# Side-chain replacements in a minibinder against an Enterococcus PTS EIIA domain

The target is a PTS EIIA type-2 domain-containing protein from Enterococcus.

Target sequence: MNDKLIQIFFDSSLTSKAEVFQLIAEQANPAKKEELYNLLQNRETVGSTLIAENIVLPHLESEAVLKSQVLFLKFRQEIDWGEQTGPVKLAIAIILKKQEEQAVKVAISQLTRTLADEEYLAELLLAEEPEAFNQLIRRKHE

Starting binder sequence: EEEEDGGSEDERRRRRRRRLRERRRRLMILFNPIQILLGSNGGEDNEEIEELLEEILEELLEVLQ

The two are predicted to dock like this:
């Protein structure tokens, strides 16, 4: 069920919030990238998605999404996410397709619930190697 | 022997309050995508998702105490 639900980008070279949103939008549907980028921007105007120091949870739902996904983006350098949020080292992006299958909806809901665990989030931030980062995610969600 | 409770206790109190605020914020934000998933299909097959949201709400009430 979760073998293609989770996408992991360790040591990403992205350097700005805009670049991160472009990547998320491309993952969701490259043909609709501008529309999906704007949804992410609009969510930011409502308030911060900061869930722990240096960790944000950008999320979107759209008819334009091809496949529901959760992206774990660990950045090589801190990204300035604005005054309300501050520096970001890890983004966990939740991309939601409309009319999704129940099993996938349950899996993403369960995954999202695990992000309440501050020890898990701290381990993700401390991982310095891609294999360790991947293993943490697999053990937690598989 | 240490009798200096003011600084240590004050620091511990601030740390606890910060953790509670951070946990409250996290839970409120996590609620959003789960609520979206609950509403996307009318709700008749969503008992597991409803239970996850109820767990988050219970934790939020605990943080407010």
């Amino acid at each position: 069920m979760n073998d293609k639900l989770i996408q992991i980008f360790f040591d990403s070279s992205l350097t700005s919030k805009a670049e991160v949103f472009q990547l998320i939008a491309e993952q969701a549907n490259p043909a609709k990238k501008e529309e999906l980028y704007n949804l992410l921007q609009n969510r930011e105007t409502v308030g911060s998605t900061l869930i722990a120091e240096n960790i944000v949870l950008p999320h979107l739902e759209s008819e334009a999404v091809l496949k529901s996904q959760v992206l774990f983006l660990k950045f090589r350098q801190e990204i300035d996410w604005g005054e309300q949020t501050g520096p970001v080292k890890l983004a966990i992006a939740i991309i939601l397709k409309k009319q999704e299958e129940q099993a996938v909806k349950v899996a993403i809901s369960q995954l999202t619930r695990t992000l309440a665990d501050e020890e898990y989030l701290a381990e993700l931030l401390l991982a310095e190697e891609p294999e360790a980062f991947n293993q943490l995610i697999r053990r937690k969600h598989e | 022997e240490e009798e200096e409770d003011g600084g240590s206790e004050d620091e511990r109190r601030r740390r606890r309050r910060r953790r509670l605020r951070e946990r409250r914020r996290r839970l409120m934000i996590l609620f959003n995508p789960i609520q979206i998933l609950l509403g996307s299909n009318g709700g008749e097959d969503n008992e597991e998702i409803e239970e996850l949201l109820e767990e988050i709400l219970e934790e939020l009430l605990e943080v407010l105490q």

All structures and outcomes described here are computed, not measured, and real binding may differ.

## 1. Binder positions 26, 37 and 59

Should p.Arg26Phe, p.Leu37His and p.Glu59Gln be made, recognition of the target is predicted to deteriorate sharply. In the template, initially the starting design, first-helix Arg26 hydrogen-bonds to the target backbone at Ile51 and Ala116 and pairs with target Glu118. Leu37 lies against target Leu96, Lys105, Ile108 and Ser109, while second-helix Glu59 forms a salt bridge with target Arg113. Phenylalanine cannot donate those hydrogen bonds, histidine is more polar than leucine, and glutamine lacks charge. The candidate cannot be placed reliably, so the cause remains unresolved.

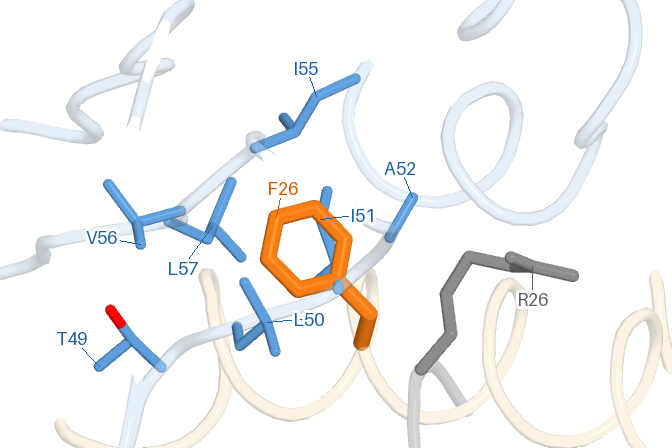
The p.Arg26Phe replacement, overlaid on the template pose near target Leu50, Ile51 and Ala52, with the old side chain gray, the new one orange and target residues blue. Here and below, any dashes link polar atoms that lie close in one sampled model; the text follows the consensus of the predictions, so the two can differ.

## 2. Binder positions 22, 36 and 56

With p.Glu22Met, p.Ile36Asp and p.Ile56Asp, the binder is expected to hold the target far less firmly. Template Glu22 makes no lasting contact, but Ile36 rests against target Glu61 and Leu96, and Ile56 against target Arg113. The aspartates remove hydrophobic surface, and Asp36 would bring like charges together at Glu61. These are plausible costs, though no dependable pose is available to confirm them.

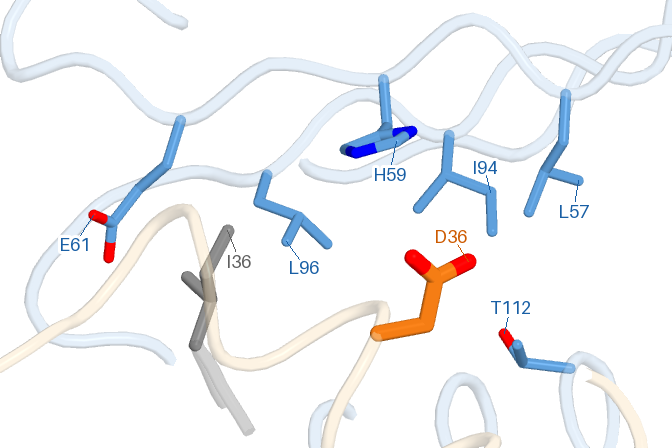
The p.Ile36Asp replacement, overlaid on the template pose near target His59, Glu61 and Leu96.

## 3. Binder positions 26 and 37

The p.Arg26Met, p.Leu37Ile variant shows much poorer predicted binding. Methionine keeps a long side chain but cannot reproduce arginine's hydrogen bonds or salt bridge. Isoleucine stays hydrophobic while branching closer to the backbone. The loss at position 26 is chemically the greater, but the pose is uncertain and the replacements are not tested separately.

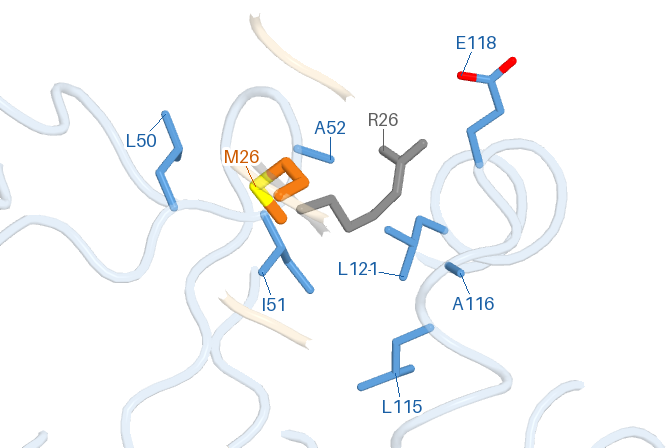
The p.Arg26Met replacement, overlaid on the template pose near target Ile51, Ala116 and Glu118.

## 4. Binder positions 30, 34 and 41

The p.Leu30Asn, p.Ile34His, p.Asn41Glu variant shows greatly reduced binding to the target in the model. In the template, Leu30 covers target Thr112, Leu115 and Ala116, and Ile34, a helical turn away, meets target Ser109 and Thr112. Loop residue Asn41 only grazes the target. No clear binding mode emerges, possibly because polar groups on this hydrophobic helix face are costly to bury.

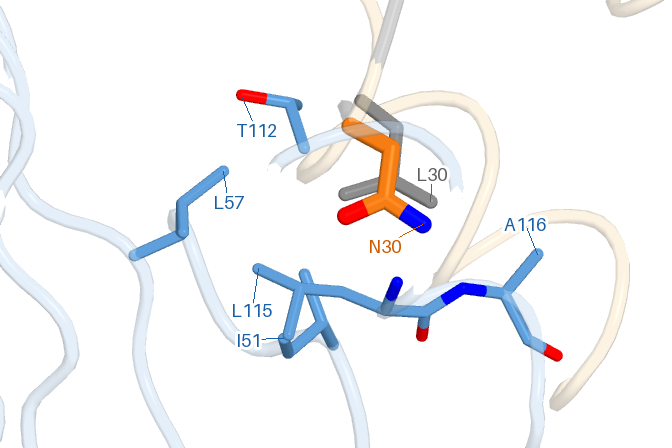
The p.Leu30Asn replacement, overlaid on the template pose near target Thr112, Leu115 and Ala116.

## 5. Binder positions 41 and 45

Should p.Asn41Gly and p.Asp45Arg be made, predicted recognition will deteriorate markedly. Both sit in the loop between the binder's helices. The light contacts of Asn41 with target Gln99, Glu100 and Lys105 shrink to Gln99 alone, and Arg45 loses the backbone hydrogen bond that Asp45 makes to target Gln102. Binder Ile29 also leaves target Leu50. Added flexibility, or a positive charge near target Lys105, may unsettle the loop.

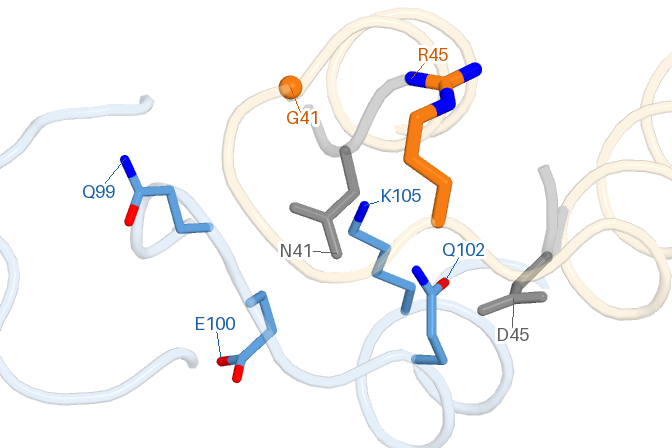
The p.Asn41Gly and p.Asp45Arg replacements, with target Gln99, Glu100, Gln102 and Lys105.

## 6. Binder positions 29, 55 and 59

With p.Ile29Val, p.Glu55Gln and p.Glu59Gln, the modelled binder holds the target much less firmly. Template Ile29 nestles among target Thr49, Leu50, Ile51 and Leu57, and valine offers slightly less surface. Glu55 and Glu59 both form salt bridges with target Arg113, which neutral glutamines cannot do. Lost charge pairing is a reasonable explanation, although the candidate's placement is too uncertain to show it.

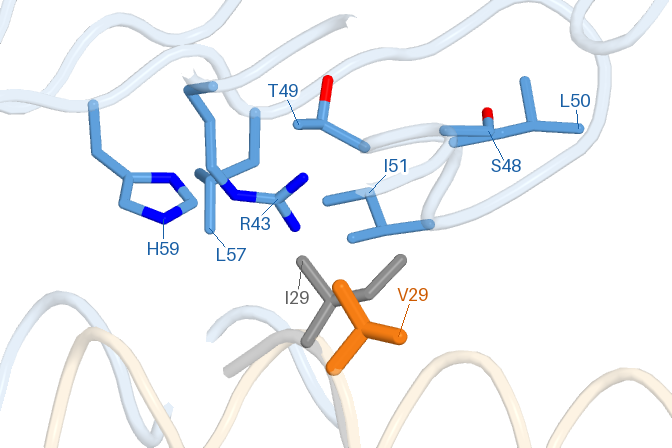
The p.Ile29Val replacement, overlaid on the template pose near target Thr49, Leu50, Ile51 and Leu57.

## 7. Binder positions 1 and 22

The p.Glu1Val, p.Glu22Met variant shows better predicted binding. Neither glutamate engages the target consistently, nor does Val1. Met22, however, reaches from the first helix onto target Leu50, Ile51 and Ala52, while binder Ile29 gives up Leu50. Wider coverage of this hydrophobic loop probably helps, though Met22 is not tested alone. This candidate becomes the template.

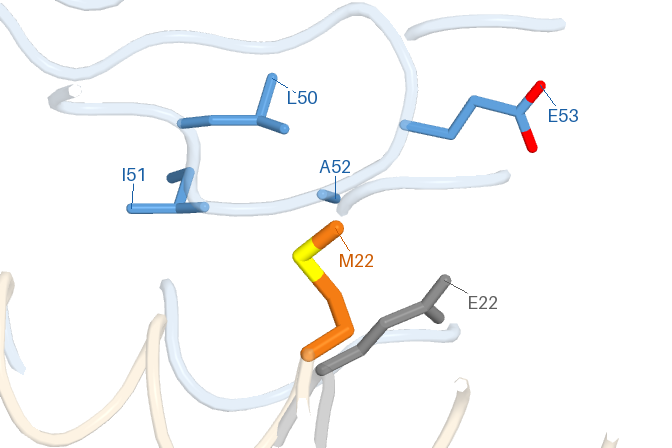
The p.Glu22Met replacement, with target Leu50, Ile51 and Ala52.

## 8. Binder positions 26, 27 and 48

The p.Arg26Leu, p.Leu27Met, p.Glu48Tyr variant shows strongly reduced predicted binding to the target. Leucine cannot supply the polar interactions of Arg26. Template Leu27 merely brushes target Ala116, while Glu48, on the second helix, contacts target Val106 and hydrogen-bonds to target Gln110, a fit that bulky tyrosine may disturb. As with the earlier nonpolar replacements of Arg26, no trustworthy pose results.

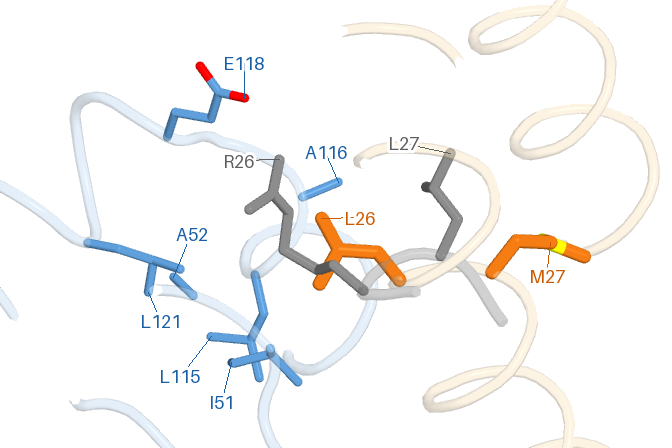
The p.Arg26Leu and p.Leu27Met replacements, with target Ile51, Ala116 and Glu118.

## 9. Binder positions 25, 26 and 56

Should p.Arg25Lys, p.Arg26Lys and p.Ile56Thr be made, recognition is expected to deteriorate substantially. Lys25 loses arginine's contact with target Leu50, and Thr56 scarcely reaches target Arg113. Lys26 hydrogen-bonds to the target backbone at Leu115 and Ala116, but no longer at Ile51, and binder Arg23 takes over the salt bridge to target Glu118. Binder Met22 also loses its hydrophobic patch. Arginine's broad guanidinium group may be needed to link Ile51 and Ala116, which positive charge alone does not achieve here.

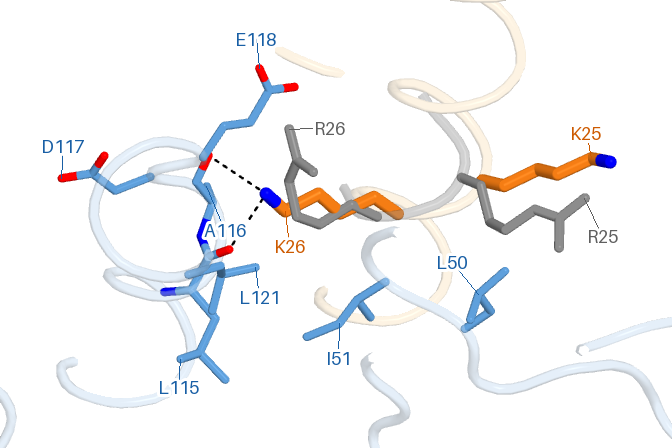
The p.Arg26Lys and p.Arg25Lys replacements, with target Leu50, Ile51, Leu115, Ala116 and Glu118.

## 10. Binder positions 25, 32 and 64

With p.Arg25Gln, p.Asn32Glu and p.Leu64Met, the binder is predicted to hold the target more firmly. Gln25 exchanges arginine's packing against target Leu50 for a hydrogen bond to its backbone. Where Asn32 only skims target Arg43 and His59, the longer, charged Glu32 forms a salt bridge with the arginine and both contacts and hydrogen-bonds to the histidine. Position 64 stays clear of the target. The new polar interactions probably account for the gain, and all three replacements enter the template.

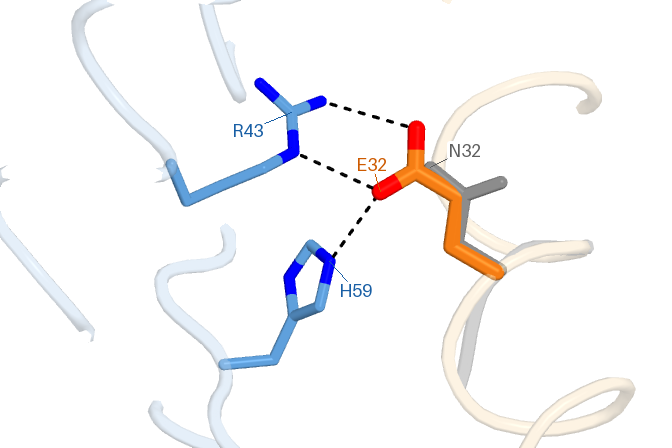
The p.Asn32Glu replacement, with target Arg43 and His59.

## 11. Binder positions 30, 37 and 63

The p.Leu30Val, p.Leu37Ile, p.Val63Ala variant shows essentially unchanged predicted binding and is not adopted. Val30 keeps target Thr112 and Leu115 but loses Ala116, and Ile37 keeps target Leu96, Lys105 and Ile108 but loses Ser109. Position 63 is outside the interface. New contacts from binder Pro33 and Ile34 may compensate. Tolerance of Ile37 points toward p.Arg26Met as the difficulty in candidate 3, although the templates differ.

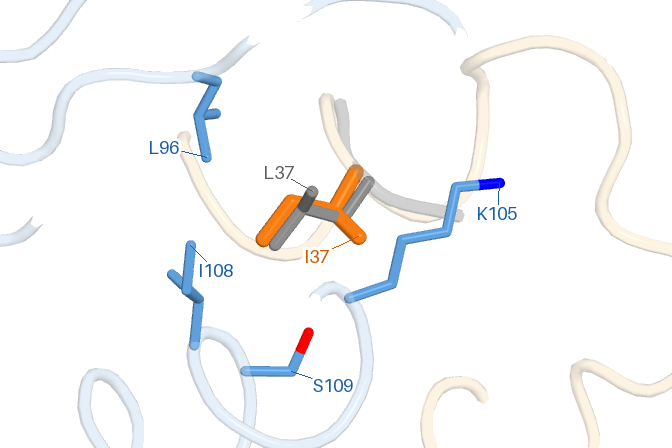
The p.Leu37Ile replacement, with target Leu96, Lys105, Ile108 and Ser109.

## 12. Binder positions 37, 41 and 45

The p.Leu37Tyr, p.Asn41Gln, p.Asp45His variant shows reduced binding to the target in the prediction. Tyr37 loses target Ser109 but reaches Glu100 and hydrogen-bonds to Ser68 and the Lys97 backbone. Gln41 remains peripheral. His45 leans against target Gln102 without the backbone hydrogen bond of Asp45. The added contacts bring no net benefit, perhaps because the ring fits less comfortably than leucine or the loop loses its anchor.

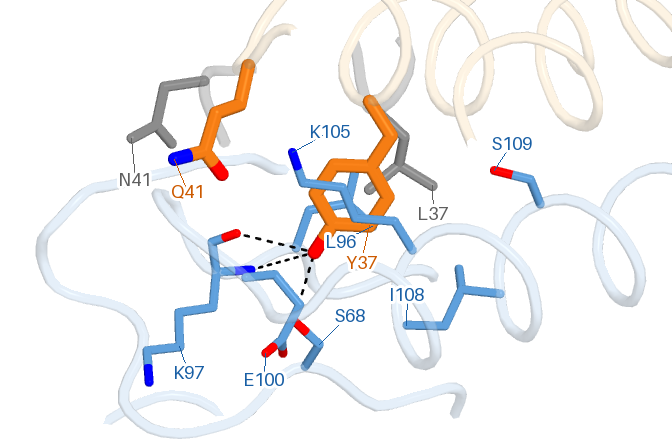
The p.Leu37Tyr and p.Asn41Gln replacements, with target Ser68, Leu96, Lys97, Glu100 and Lys105.

## 13. Binder positions 30 and 41

Should p.Leu30Val and p.Asn41Asp be made, predicted recognition will continue largely unaltered. Val30 again falls short of target Ala116, while Asp41 turns a glancing contact with target Lys105 into a salt bridge. A loop charge pair may contribute little if water competes for it, or may offset the smaller valine. The template is retained.

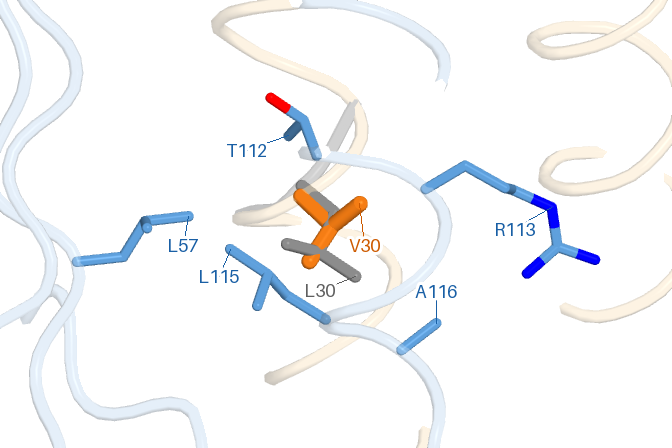
The p.Leu30Val replacement, with target Thr112, Leu115 and Ala116.

## 14. Binder positions 14, 29 and 37

With p.Arg14Asp, p.Ile29Val and p.Leu37Ile, the modelled binder holds the target about as firmly, and the template stands. Position 14 does not engage the target. Val29 preserves isoleucine's contacts with target Thr49, Ile51 and Leu57, Ile37 again loses Ser109, and binder Gln25 gains a hydrogen bond to the target Ser48 backbone. Valine's acceptability here suggests that the neutralized glutamates mattered more in candidate 6, albeit on an earlier template.

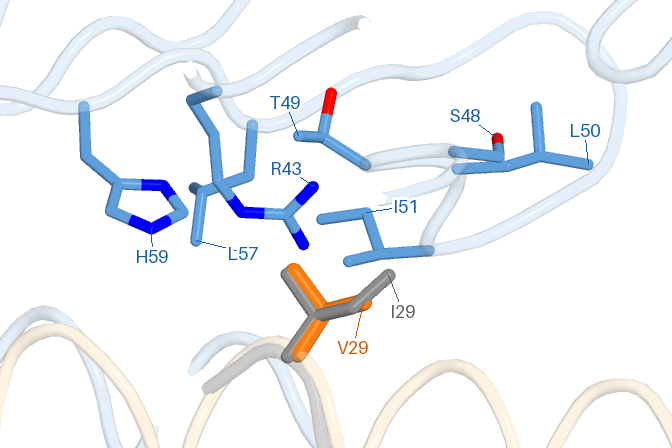
The p.Ile29Val replacement, with target Thr49, Ile51 and Leu57.

## 15. Binder positions 25, 33 and 52

The p.Gln25Tyr, p.Pro33Ile, p.Leu52Thr variant shows no appreciable change in predicted binding and is set aside. Tyr25 forfeits the hydrogen bond to target Leu50. Ile33 extends proline's contact with target Ile94 to Leu57, His59 and Thr112. On the second helix, Thr52 keeps target Arg113 but loses the Ser109 and Gln110 contacts of leucine. The gains and losses may cancel.

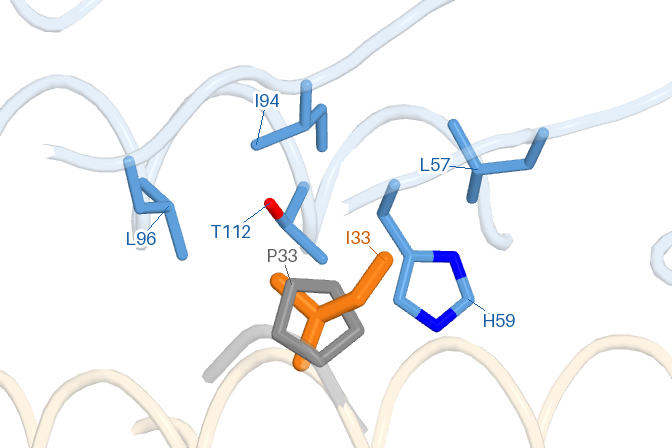
The p.Pro33Ile replacement, with target Leu57, His59, Ile94 and Thr112.

## 16. Binder positions 30, 33 and 41

The p.Leu30Val, p.Pro33Val, p.Asn41Asp variant shows practically unchanged computed binding to the target, leaving the template in place. Val30 retains all of leucine's partners this time, and Asp41 again pairs with target Lys105. Val33 adds target His59 and Thr112, while binder Glu32 stops packing against His59. Comparison with candidate 13 suggests that Val33 adds no net advantage.

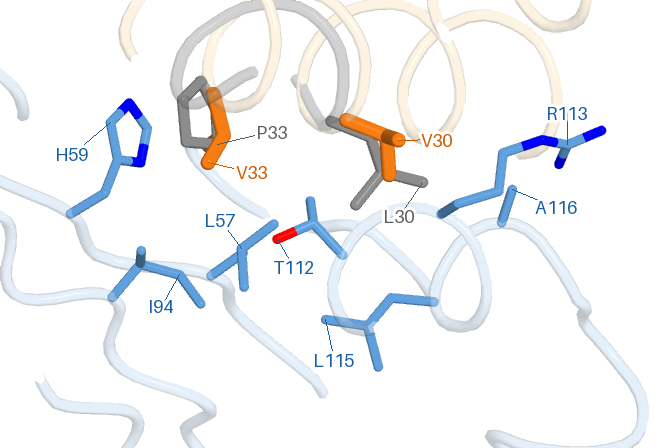
The p.Leu30Val and p.Pro33Val replacements, with target His59, Ile94, Thr112 and Leu115.

## 17. Binder positions 3 and 33

Should p.Glu3Thr and p.Pro33Val be made, recognition is predicted to remain much the same, so neither is kept. Position 3 makes no persistent contact. Val33 again adds target His59 and Thr112, but binder Glu32, Ile34 and Ile36 lose packing against target His59, Ser109 and Leu96, respectively. Valine appears to redistribute contacts without improving the fit.

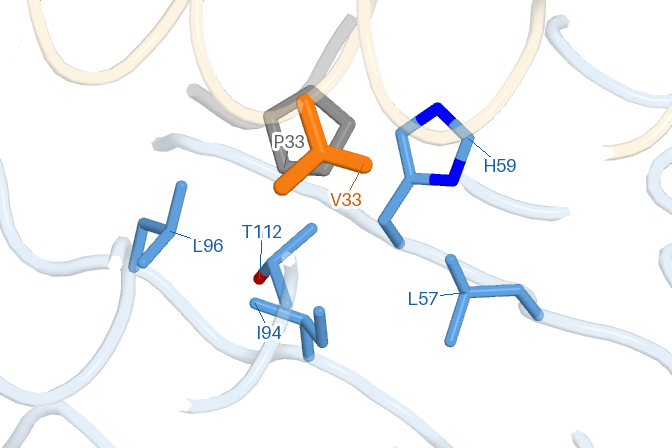
The p.Pro33Val replacement, with target His59, Ile94 and Thr112.

## The best design and what the predictions favor

Candidate 10 is the best overall, carrying p.Glu1Val, p.Glu22Met, p.Arg25Gln, p.Asn32Glu and p.Leu64Met. Its interface is confidently modelled, and its predicted binding is far better than that of the starting design.

Final binder sequence: VEEEDGGSEDERRRRRRRRLRMRRQRLMILFEPIQILLGSNGGEDNEEIEELLEEILEELLEVMQ

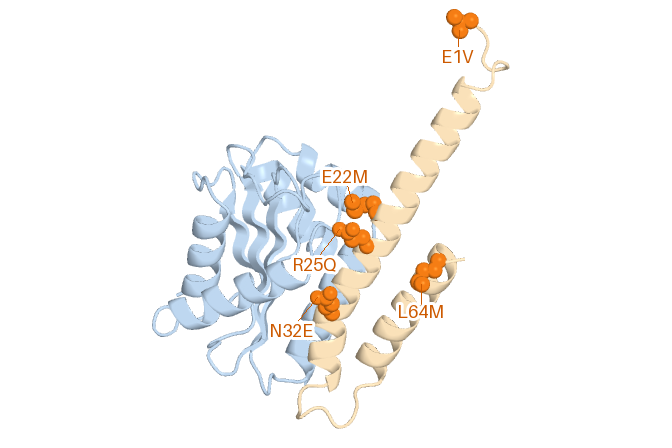
The final complex, with the target pale blue, the binder pale orange and side chains differing from the start as orange spheres.

The predictions favor a first helix with a hydrophobic face at binder positions 29, 30, 33, 34, 36 and 37, extended by Met22 over target Leu50 to Ala52. Valine is tolerated at 29, 30 or 33, and isoleucine at 33 or 37, without evident gain. Polar partners border this face: Arg26 for the target backbone at Ile51 and Ala116, Gln25 for that of Leu50, and Glu32 for target Arg43 and His59. Binder Arg19 supplies the final salt bridge to target Glu118.

In the loop, the favored design keeps Asp45, which joins Asn46 in hydrogen-bonding to target Gln102. Its second helix lays Ile49, Leu52 and Ile56 along the target helix spanning Lys105 to Arg113, with acidic Glu55 and Glu59 pairing with Arg113.

The predictions argue against replacing binder Arg26, even with lysine, or Asp45, and against neutralizing the glutamates facing Arg113. They also disfavor polar or charged side chains at 30, 34, 36 and 56, and histidine or tyrosine at 37. Because these replacements all come in combinations, each individual preference remains an inference.